Improving the predicted binding of an antibody Fv to a DUF721 protein

The target is a DUF721 domain-containing protein from Bacteroidota, with this sequence: MRKSNTENIGNLLQDFVRILNIDEKLKETKIISAWEKLVGKRISKATSNIYIRNHILYVHVSSSIVRQELSMVKEDLLMRLNTEQAEGLLDKIVIK

The starting Fv, numbered sequentially along each chain, is: VH: QVQLVQSGAEVKKPGASVKVSCKASGYTFTDFLLHWVRQAPGQGLEYMGWILPYNGLSNYAQKFQGRVTMTRDTSISTVYMEVRRLRSDDTAVYYCATLAEPDDVWGQGTLVTVSS VL: DIVMTQSPSSLSASVGDRVTITCRASQNNSDDLHWYQHEPGKAPKLLIYAVSNLGGGVTSRFSGSGSGTDFTLTISTLQPEDFATYYCLQRHGNTVTFGGGTKVDIK

The two are predicted to dock like this:
Amino acid sequence: MRKSNTENIGNLLQDFVRILNIDEKLKETKIISAWEKLVGKRISKATSNIYIRNHILYVHVSSSIVRQELSMVKEDLLMRLNTEQAEGLLDKIVIK
Amino acid sequence: QVQLVQSGAEVKKPGASVKVSCKASGYTFTDFLLHWVRQAPGQGLEYMGWILPYNGLSNYAQKFQGRVTMTRDTSISTVYMEVRRLRSDDTAVYYCATLAEPDDVWGQGTLVTVSS
Amino acid sequence: DIVMTQSPSSLSASVGDRVTITCRASQNNSDDLHWYQHEPGKAPKLLIYAVSNLGGGVTSRFSGSGSGTDFTLTISTLQPEDFATYYCLQRHGNTVTFGGGTKVDIK
Repeated sequence: MRKSNTENIGNLLQDFVRILNIDEKLKETKIISAWEKLVGKRISKATSNIYIRNHILYVHVSSSIVRQELSMVKEDLLMRLNTEQAEGLLDKIVIK
Repeated sequence: QVQLVQSGAEVKKPGASVKVSCKASGYTFTDFLLHWVRQAPGQGLEYMGWILPYNGLSNYAQKFQGRVTMTRDTSISTVYMEVRRLRSDDTAVYYCATLAEPDDVWGQGTLVTVSS
Repeated sequence: DIVMTQSPSSLSASVGDRVTITCRASQNNSDDLHWYQHEPGKAPKLLIYAVSNLGGGVTSRFSGSGSGTDFTLTISTLQPEDFATYYCLQRHGNTVTFGGGTKVDIK
């Protein structure tokens, strides 16, 4: 058992948490890039914010027409994203 | 001006197929879903499904699963809707539409008549 | 699947009358309910979107209301050009459902 376990364990936990967050962030970046390829540049440009939280892809759009269109296709896009890029990470897509 | 222009009327026999075209102009073709809606004589509007022209994703209403295929040619801004194994109750006017708000755009309609 | 029930299926009214048409959805999806006008020989036309918003160029004689599963289209003062069939439409999931329609005949 190591001497001064509180200091060493705290440092190791911080490093471990940092590594896990980087890996999860890289997966999120991959999924967001796949989104842009799937929906095209014009829809991507109408996207004001896009992020993943609790296995939900949130897509904020500035255009009511784009929001309407995305709401119709989101289930088919979810299946394609999970099959090709998200590896089952996403539970649903929310269009705001 | 945004327009959807459909192909002309068709007469088909039972068991044949029909392919109706819908050409878009006045906007970027790939940016919007195109929907298909039909109306049989004396009947209400009946939804058939949609296509997203950018990537070719499509979805068909349950009644039309297995008989309808939607495709597109982005080089000429055109969507195609094909109904296979035609029956007499497929006689209808077929519309393509954006179903957009606040300004919707509809094609002029294509009469398809299925008779022996 | 969503079922959209319109009532009445048809009605006759005089110019100047107030006309009310109802649409009942089998499931709650209230923000995606829309109303269309369809004149014989023409393509359908958007009247009301998202329950209560006027479509482009639509006269304020038309109004929509409702929530949950029950929705109403009102024509405040019927005009001769309002002779048509009216449909509610709801988007649900990845599909769209039209109501059965209400035919408005002008006396």

All structures and outcomes here are computed, and none comes from an experiment.

The first variant, heavy E101V + heavy N59G + light N94D, ranks lower than the starting design, which is the baseline. Originally, heavy E101 in CDR-H3 grazes target I65 and Q68, while heavy N59 and light N94 both lie at the edge of target D76. The model cannot place the variant reliably, so its contacts are unknown. An aspartate at light 94 may be repelled by target D76, but any of the mutations could be responsible.

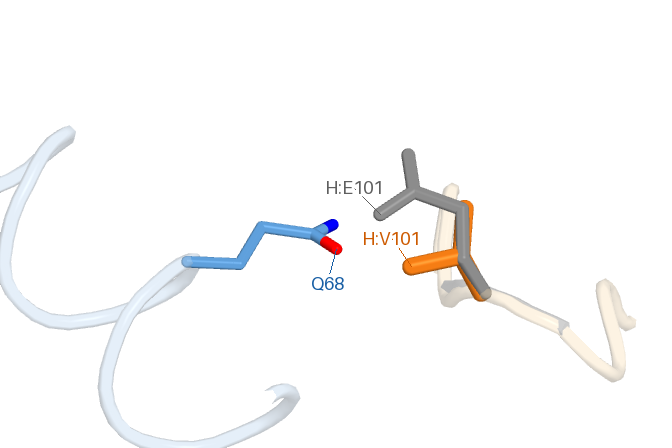
Heavy E101V is laid onto the baseline pose near target Q68, with the old side chain in gray, the new one in orange and the target in blue. Only one of the repeated predictions is pictured each time, with dashes for its possible hydrogen bonds; only those that persist from model to model count as bonds in the text.

Heavy L99Q + light G93I + light T95I is less likely to bind, by the model. In the baseline, heavy L99 brushes target Q68, light G93 brushes target S71 and M72, and light T95 just reaches target M72. No dependable pose emerges for the variant. Branched isoleucines may crowd CDR-L3, especially in place of a glycine, although the contacts do not settle this.

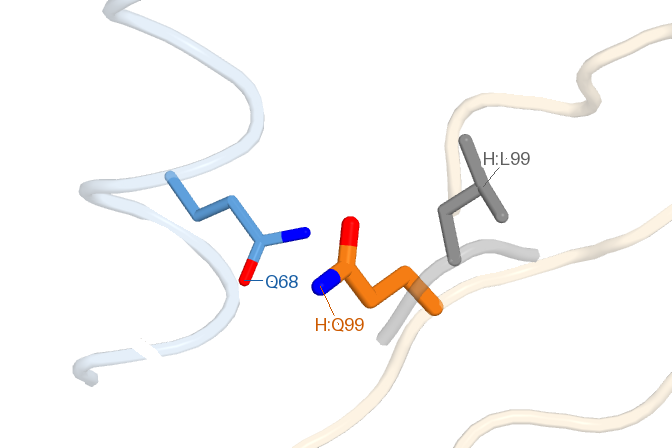
Heavy L99Q is overlaid on the baseline pose beside target Q68.

With heavy F32Y + heavy L99R + light V96T, the design ranks lower. The baseline rests heavy F32 against target I65 and E69 and light V96 against target M72, with heavy L99 near target Q68. Every replacement is more polar than the original, and the resulting pose is uncertain. One possible cost is the threonine hydroxyl, a poorer neighbor for methionine than valine's methyl group.

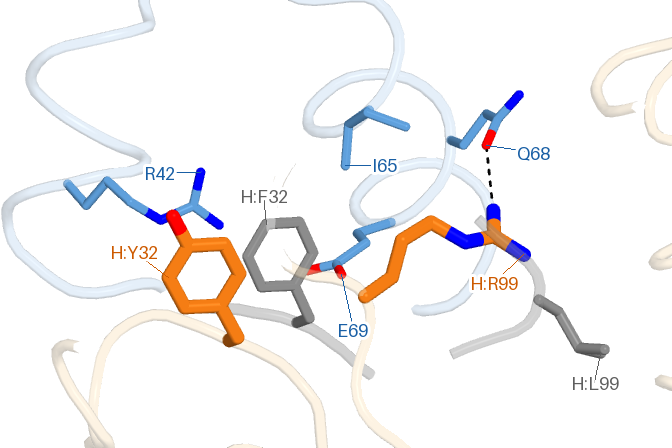
Heavy F32Y and heavy L99R are shown with target R42, I65, Q68 and E69.

Heavy L57E + light T95S also ranks below the baseline. Heavy L57, in CDR-H2, lies against the helical target residues D76, L77 and R80, whereas light T95 only skims target M72. Glutamate could in principle pair with target R80, but it would also bring a negative charge close to target D76 and offer less to target L77. That explanation is tentative, since the model finds no clear docking arrangement.

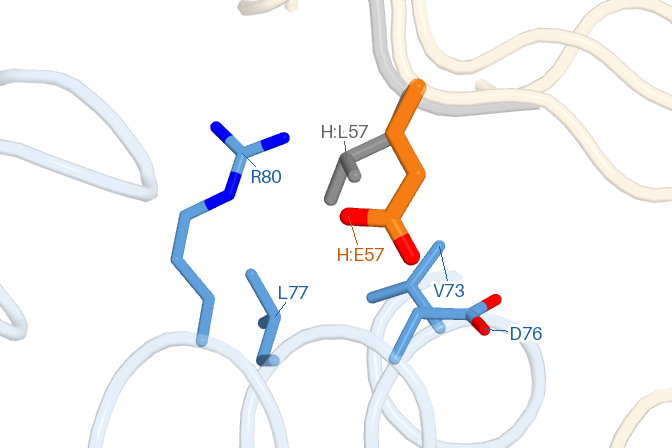
Heavy L57E is superimposed on the baseline pose among target V73, D76, L77 and R80.

The model judges heavy L33F + light D32Y less likely to bind. Heavy L33, in CDR-H1, nestles against target E69, M72 and V73, while light D32 makes no consistent contact. The variant's placement is unreliable. Phenylalanine keeps the hydrophobic character of heavy 33, but its rigid ring may fit this helix face less well than leucine.

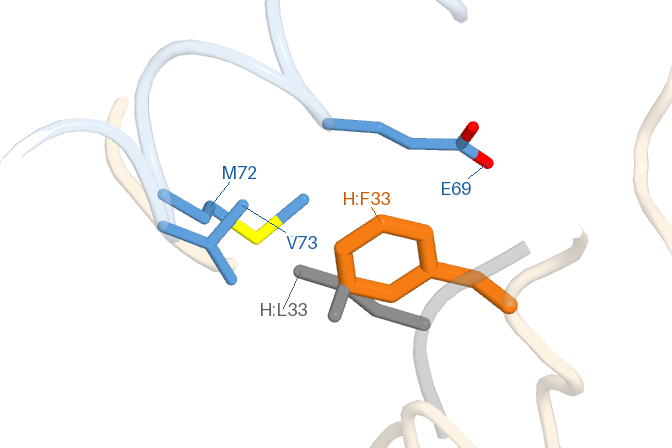
Heavy L33F appears with target E69, M72 and V73.

Heavy Y54T + light D32Y ranks lower too, again without a trustworthy pose. The ring of heavy Y54 covers target L38, V39 and G40, where a helix gives way to a loop. Glycine leaves the backbone exposed for a flat ring to lie on, and threonine is probably too short to do the same job. Light D32Y is common to this variant and the previous one, so it may share the blame.

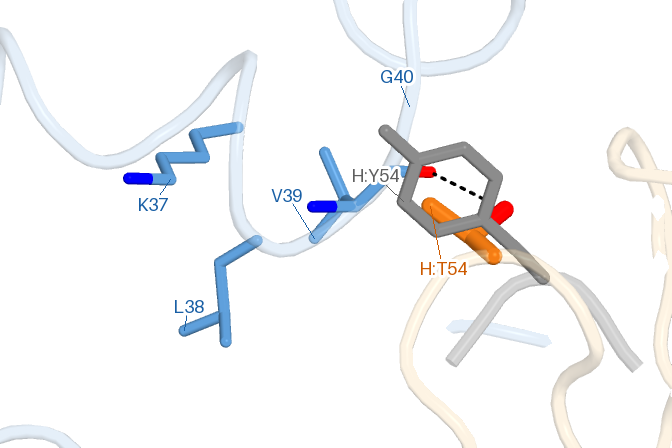
Heavy Y54T is shown beside target K37, L38, V39 and G40.

Heavy D31Y + light T95I is less likely to bind than the baseline, by the model. Heavy D31 lies against target R42 and forms a salt bridge with it, which a neutral tyrosine cannot do. Light T95I alters a marginal contact with target M72. The lost charge pair is a plausible cause, but there is no settled pose to confirm it.

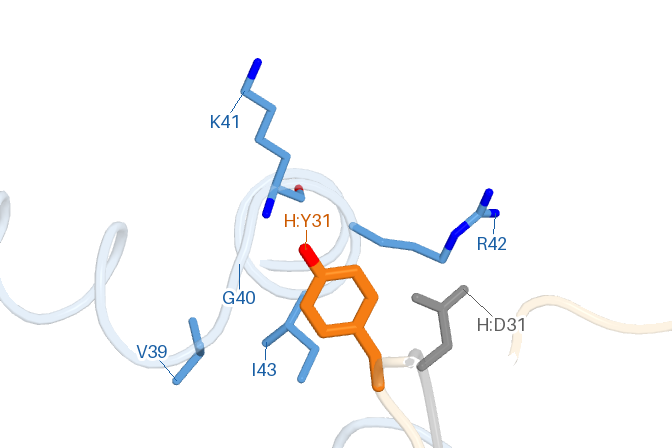
Heavy D31Y is laid onto the baseline pose near target V39, G40, K41, R42 and I43.

The combination heavy L33W + heavy Y54F + heavy A100H ranks lower. It puts a still larger ring where heavy L33 meets target E69, M72 and V73, removes the hydroxyl from heavy Y54, and enlarges heavy A100, which had no stable contact. The model is unsure how this variant docks. Crowding at heavy 33 would agree with the earlier phenylalanine result, though neither mutation was tested alone.

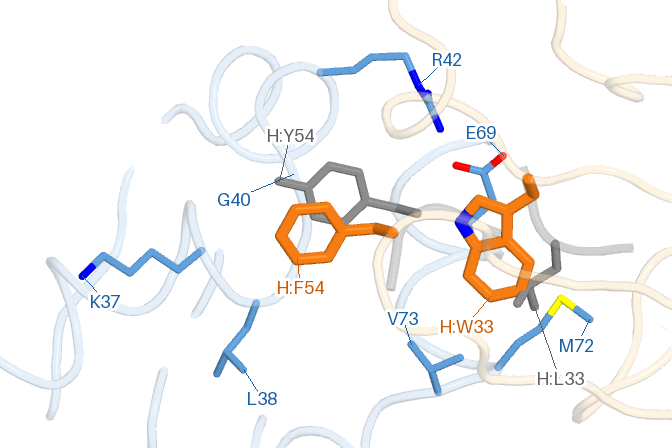
Heavy L33W and heavy Y54F are drawn with target K37, L38, G40, R42, E69, M72 and V73.

Heavy F32H + heavy Y54W ranks about level with the baseline. Heavy H32 exchanges phenylalanine's packing against target I65 and E69 for a hydrogen bond to target E69. Heavy W54 still covers target L38, V39 and G40, and adds a hydrogen bond to the backbone of target K37. These rings appear to be tolerated together, but new hydrogen bonds need not bring a gain, since polar groups must give up water to form them. The starting design remains the baseline.

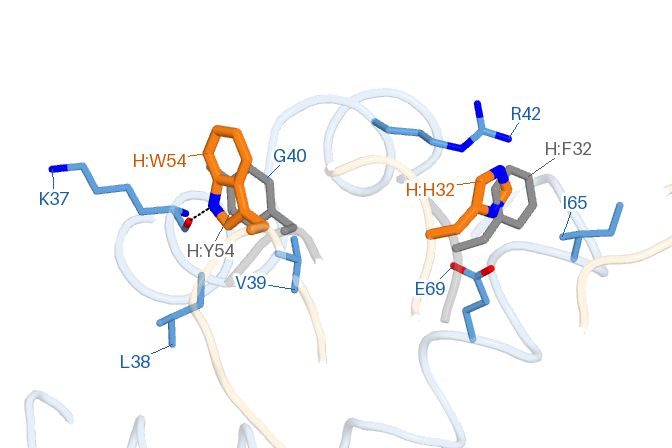
Heavy Y54W and heavy F32H are shown with target K37, L38, V39, G40, R42, I65 and E69.

Heavy L52F + heavy A100L + light N94K is far more likely to bind, by the model. Heavy L52 had no lasting contact, but heavy F52 reaches target V39 and I43, a hydrophobic patch well suited to a phenyl ring. Heavy L100 begins to touch target I65 and E69. Light K94 lies along target E75 and forms a salt bridge with target D76, while heavy W50 loses its contact with that aspartate. Both the added hydrophobic coverage and the charge pair could contribute, and all three mutations enter the new baseline.

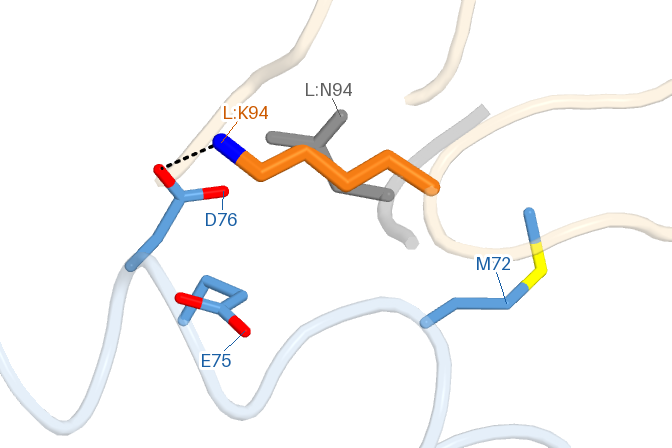
Light N94K is shown with target M72, E75 and D76.

On that background, heavy P102D + light K94A ranks higher still. Alanine gives up the salt bridge and only grazes target M72 and D76. However, heavy W50 regains its contact with target D76, and heavy N59 now donates a hydrogen bond to it. Heavy D102 lightly touches target I65, where the proline had no regular contact. The lysine may have competed with the heavy chain for target D76, although heavy P102D could also account for the gain. The salt bridge is evidently dispensable here, and both mutations join the baseline.

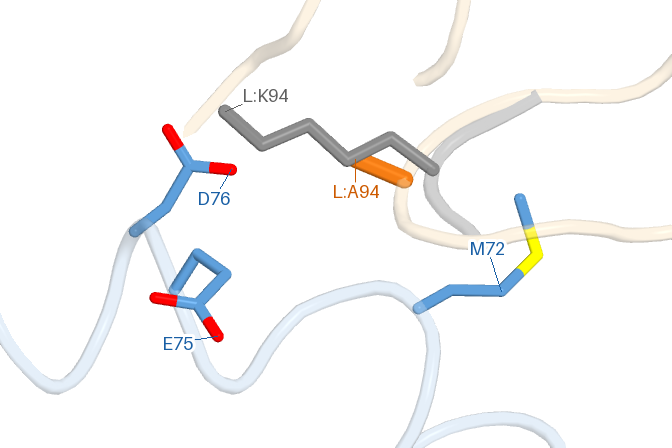
Light K94A is drawn beside target M72, E75 and D76.

Heavy F32G + light A94S ranks far lower. In the current baseline, heavy F32 sits against target R42 and E69, and glycine leaves only a trace of those contacts. Light S94 skims target M72 alone, and the hydrogen bond from heavy N59 to target D76 disappears. Removing the ring probably leaves a gap and loosens CDR-H1, though the disturbance around target D76 may matter as well.

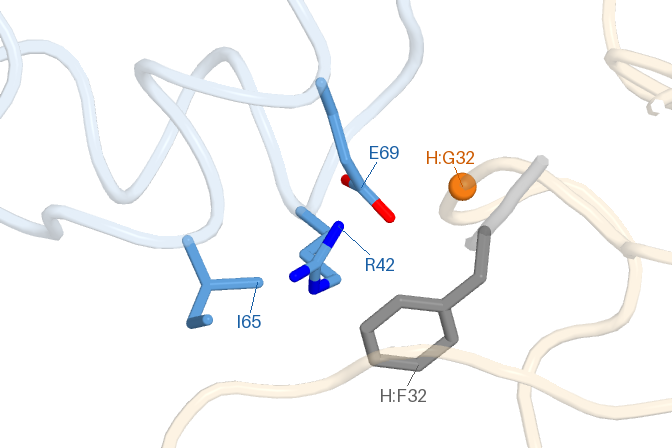
Heavy F32G appears with target R42, I65 and E69.

By the model, heavy Y54E + light A94W + light T95F is much less likely to bind. A charged side chain replaces the ring over target L38, V39 and G40, and bulky aromatics replace two small CDR-L3 residues bordering target M72. No convincing pose results. Lost hydrophobic cover and crowding are both reasonable explanations.

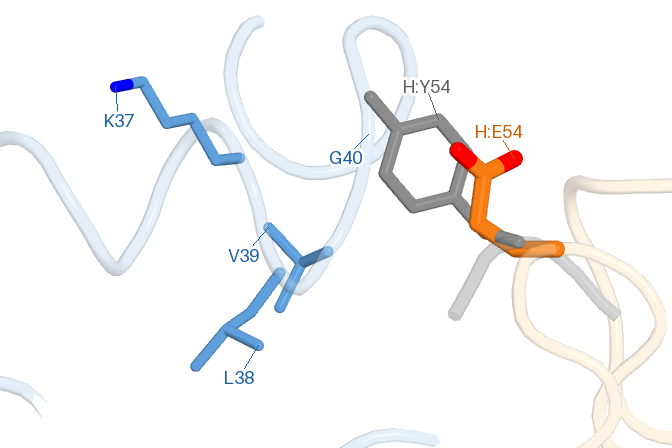
Heavy Y54E is shown near target K37, L38, V39 and G40.

Heavy Y54T + light R91H falls far lower in the ranking. Heavy T54 makes only glancing contact with target K37 through G40, supporting the idea that threonine is too small. Light H91 keeps the arginine's contact with target Q68 and adds target M72. Elsewhere, target E69 loses both its packing with heavy F32 and the hydrogen bond that the baseline makes from the heavy L33 backbone, suggesting that the damage spreads beyond the mutated sites.

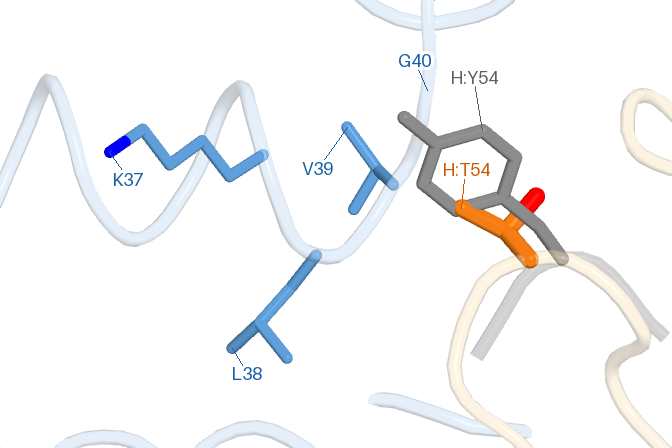
Heavy Y54T is drawn against target K37, L38, V39 and G40.

Heavy L33F + light R91H ranks lower than the baseline. Heavy F33 still meets target E69, M72 and V73, but its backbone hydrogen bond to target E69 is gone, the pose shifts, and heavy F32 loses contact with that glutamate. Light H91 touches target Q68 and M72 and hydrogen bonds to the former, without rescuing the design. The larger ring may displace CDR-H1, but both variants carrying light R91H lose the same contacts at target E69, so the histidine is also a suspect.

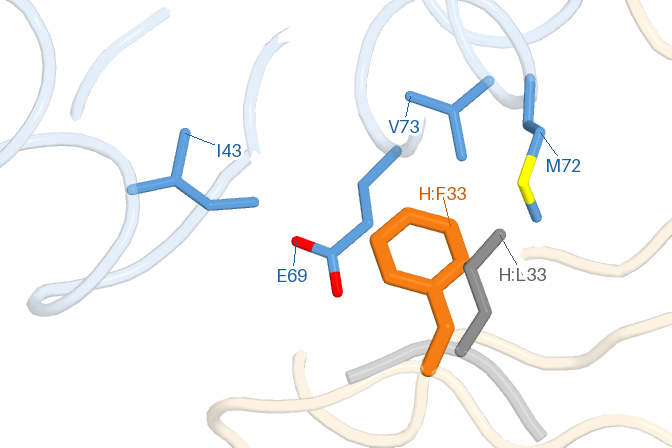
Heavy L33F is shown among target I43, E69, M72 and V73.

Heavy Y54F + heavy L99Y + light A94Y is far less likely to bind, by the model. Heavy 54 keeps a ring of the kind that covered target L38, V39 and G40, while tyrosines replace residues that only brushed target Q68 (heavy L99) and target M72 and D76 (light A94). The pose is unresolved. As with tryptophan, a rigid ring at light 94 may be hard to accommodate, but the other mutations cannot be cleared.

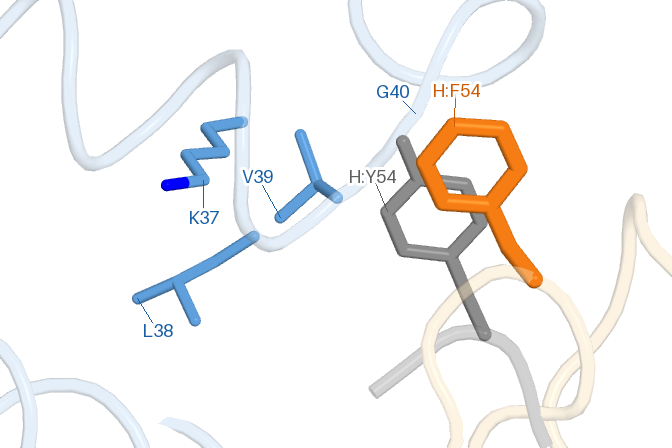
Heavy Y54F appears beside target K37, L38, V39 and G40.

The best design overall carries heavy L52F + heavy A100L + heavy P102D + light N94A. It ranks far higher than the start, and its predicted interface is moderately confident. Its sequence is: VH: QVQLVQSGAEVKKPGASVKVSCKASGYTFTDFLLHWVRQAPGQGLEYMGWIFPYNGLSNYAQKFQGRVTMTRDTSISTVYMEVRRLRSDDTAVYYCATLLEDDDVWGQGTLVTVSS VL: DIVMTQSPSSLSASVGDRVTITCRASQNNSDDLHWYQHEPGKAPKLLIYAVSNLGGGVTSRFSGSGSGTDFTLTISTLQPEDFATYYCLQRHGATVTFGGGTKVDIK

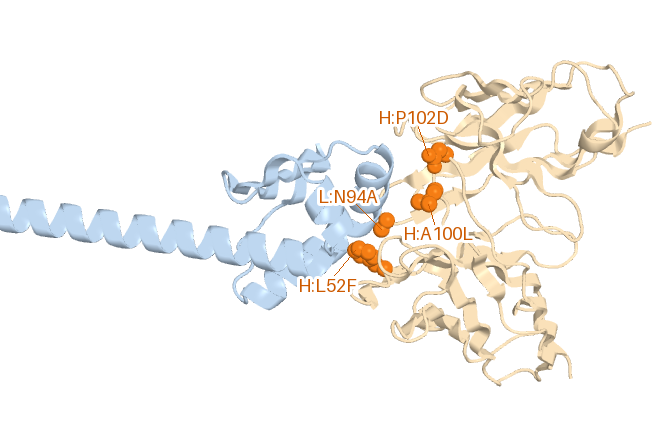
The whole final complex shows the target in pale blue and the Fv in pale orange, with side chains that differ from the start as orange spheres.

For this target, the predictions favor an interface carried mainly by the heavy chain, with hydrophobic side chains of the right size. Heavy L33, H35 and W50 gather around target M72, with the leucine and tryptophan also covering target V73, and heavy L57 extends this surface to target D76, L77 and R80. The neighboring patch suits aromatics: phenylalanine at heavy 52 for target V39 and I43, and tyrosine, or perhaps tryptophan, at heavy 54 over target L38, V39 and G40. Heavy F32 lies against target R42 and E69, and heavy L100 supports it at the glutamate.

The favored polar contacts are hydrogen bonds from the heavy D31 backbone to target R42, the heavy L33 backbone to target E69, heavy N55 to the target L38 backbone, and heavy N59 to target D76. On the light chain, the predictions favor keeping R91 against target Q68 and placing alanine at 94. They argue against large rings at heavy 33 or light 94, short or acidic residues at heavy 54, glycine at heavy 32, and acids facing target D76. Because every variant combines mutations, these preferences are inferences about each position, and an extra hydrogen bond or salt bridge is best judged by what happens to the contacts around it.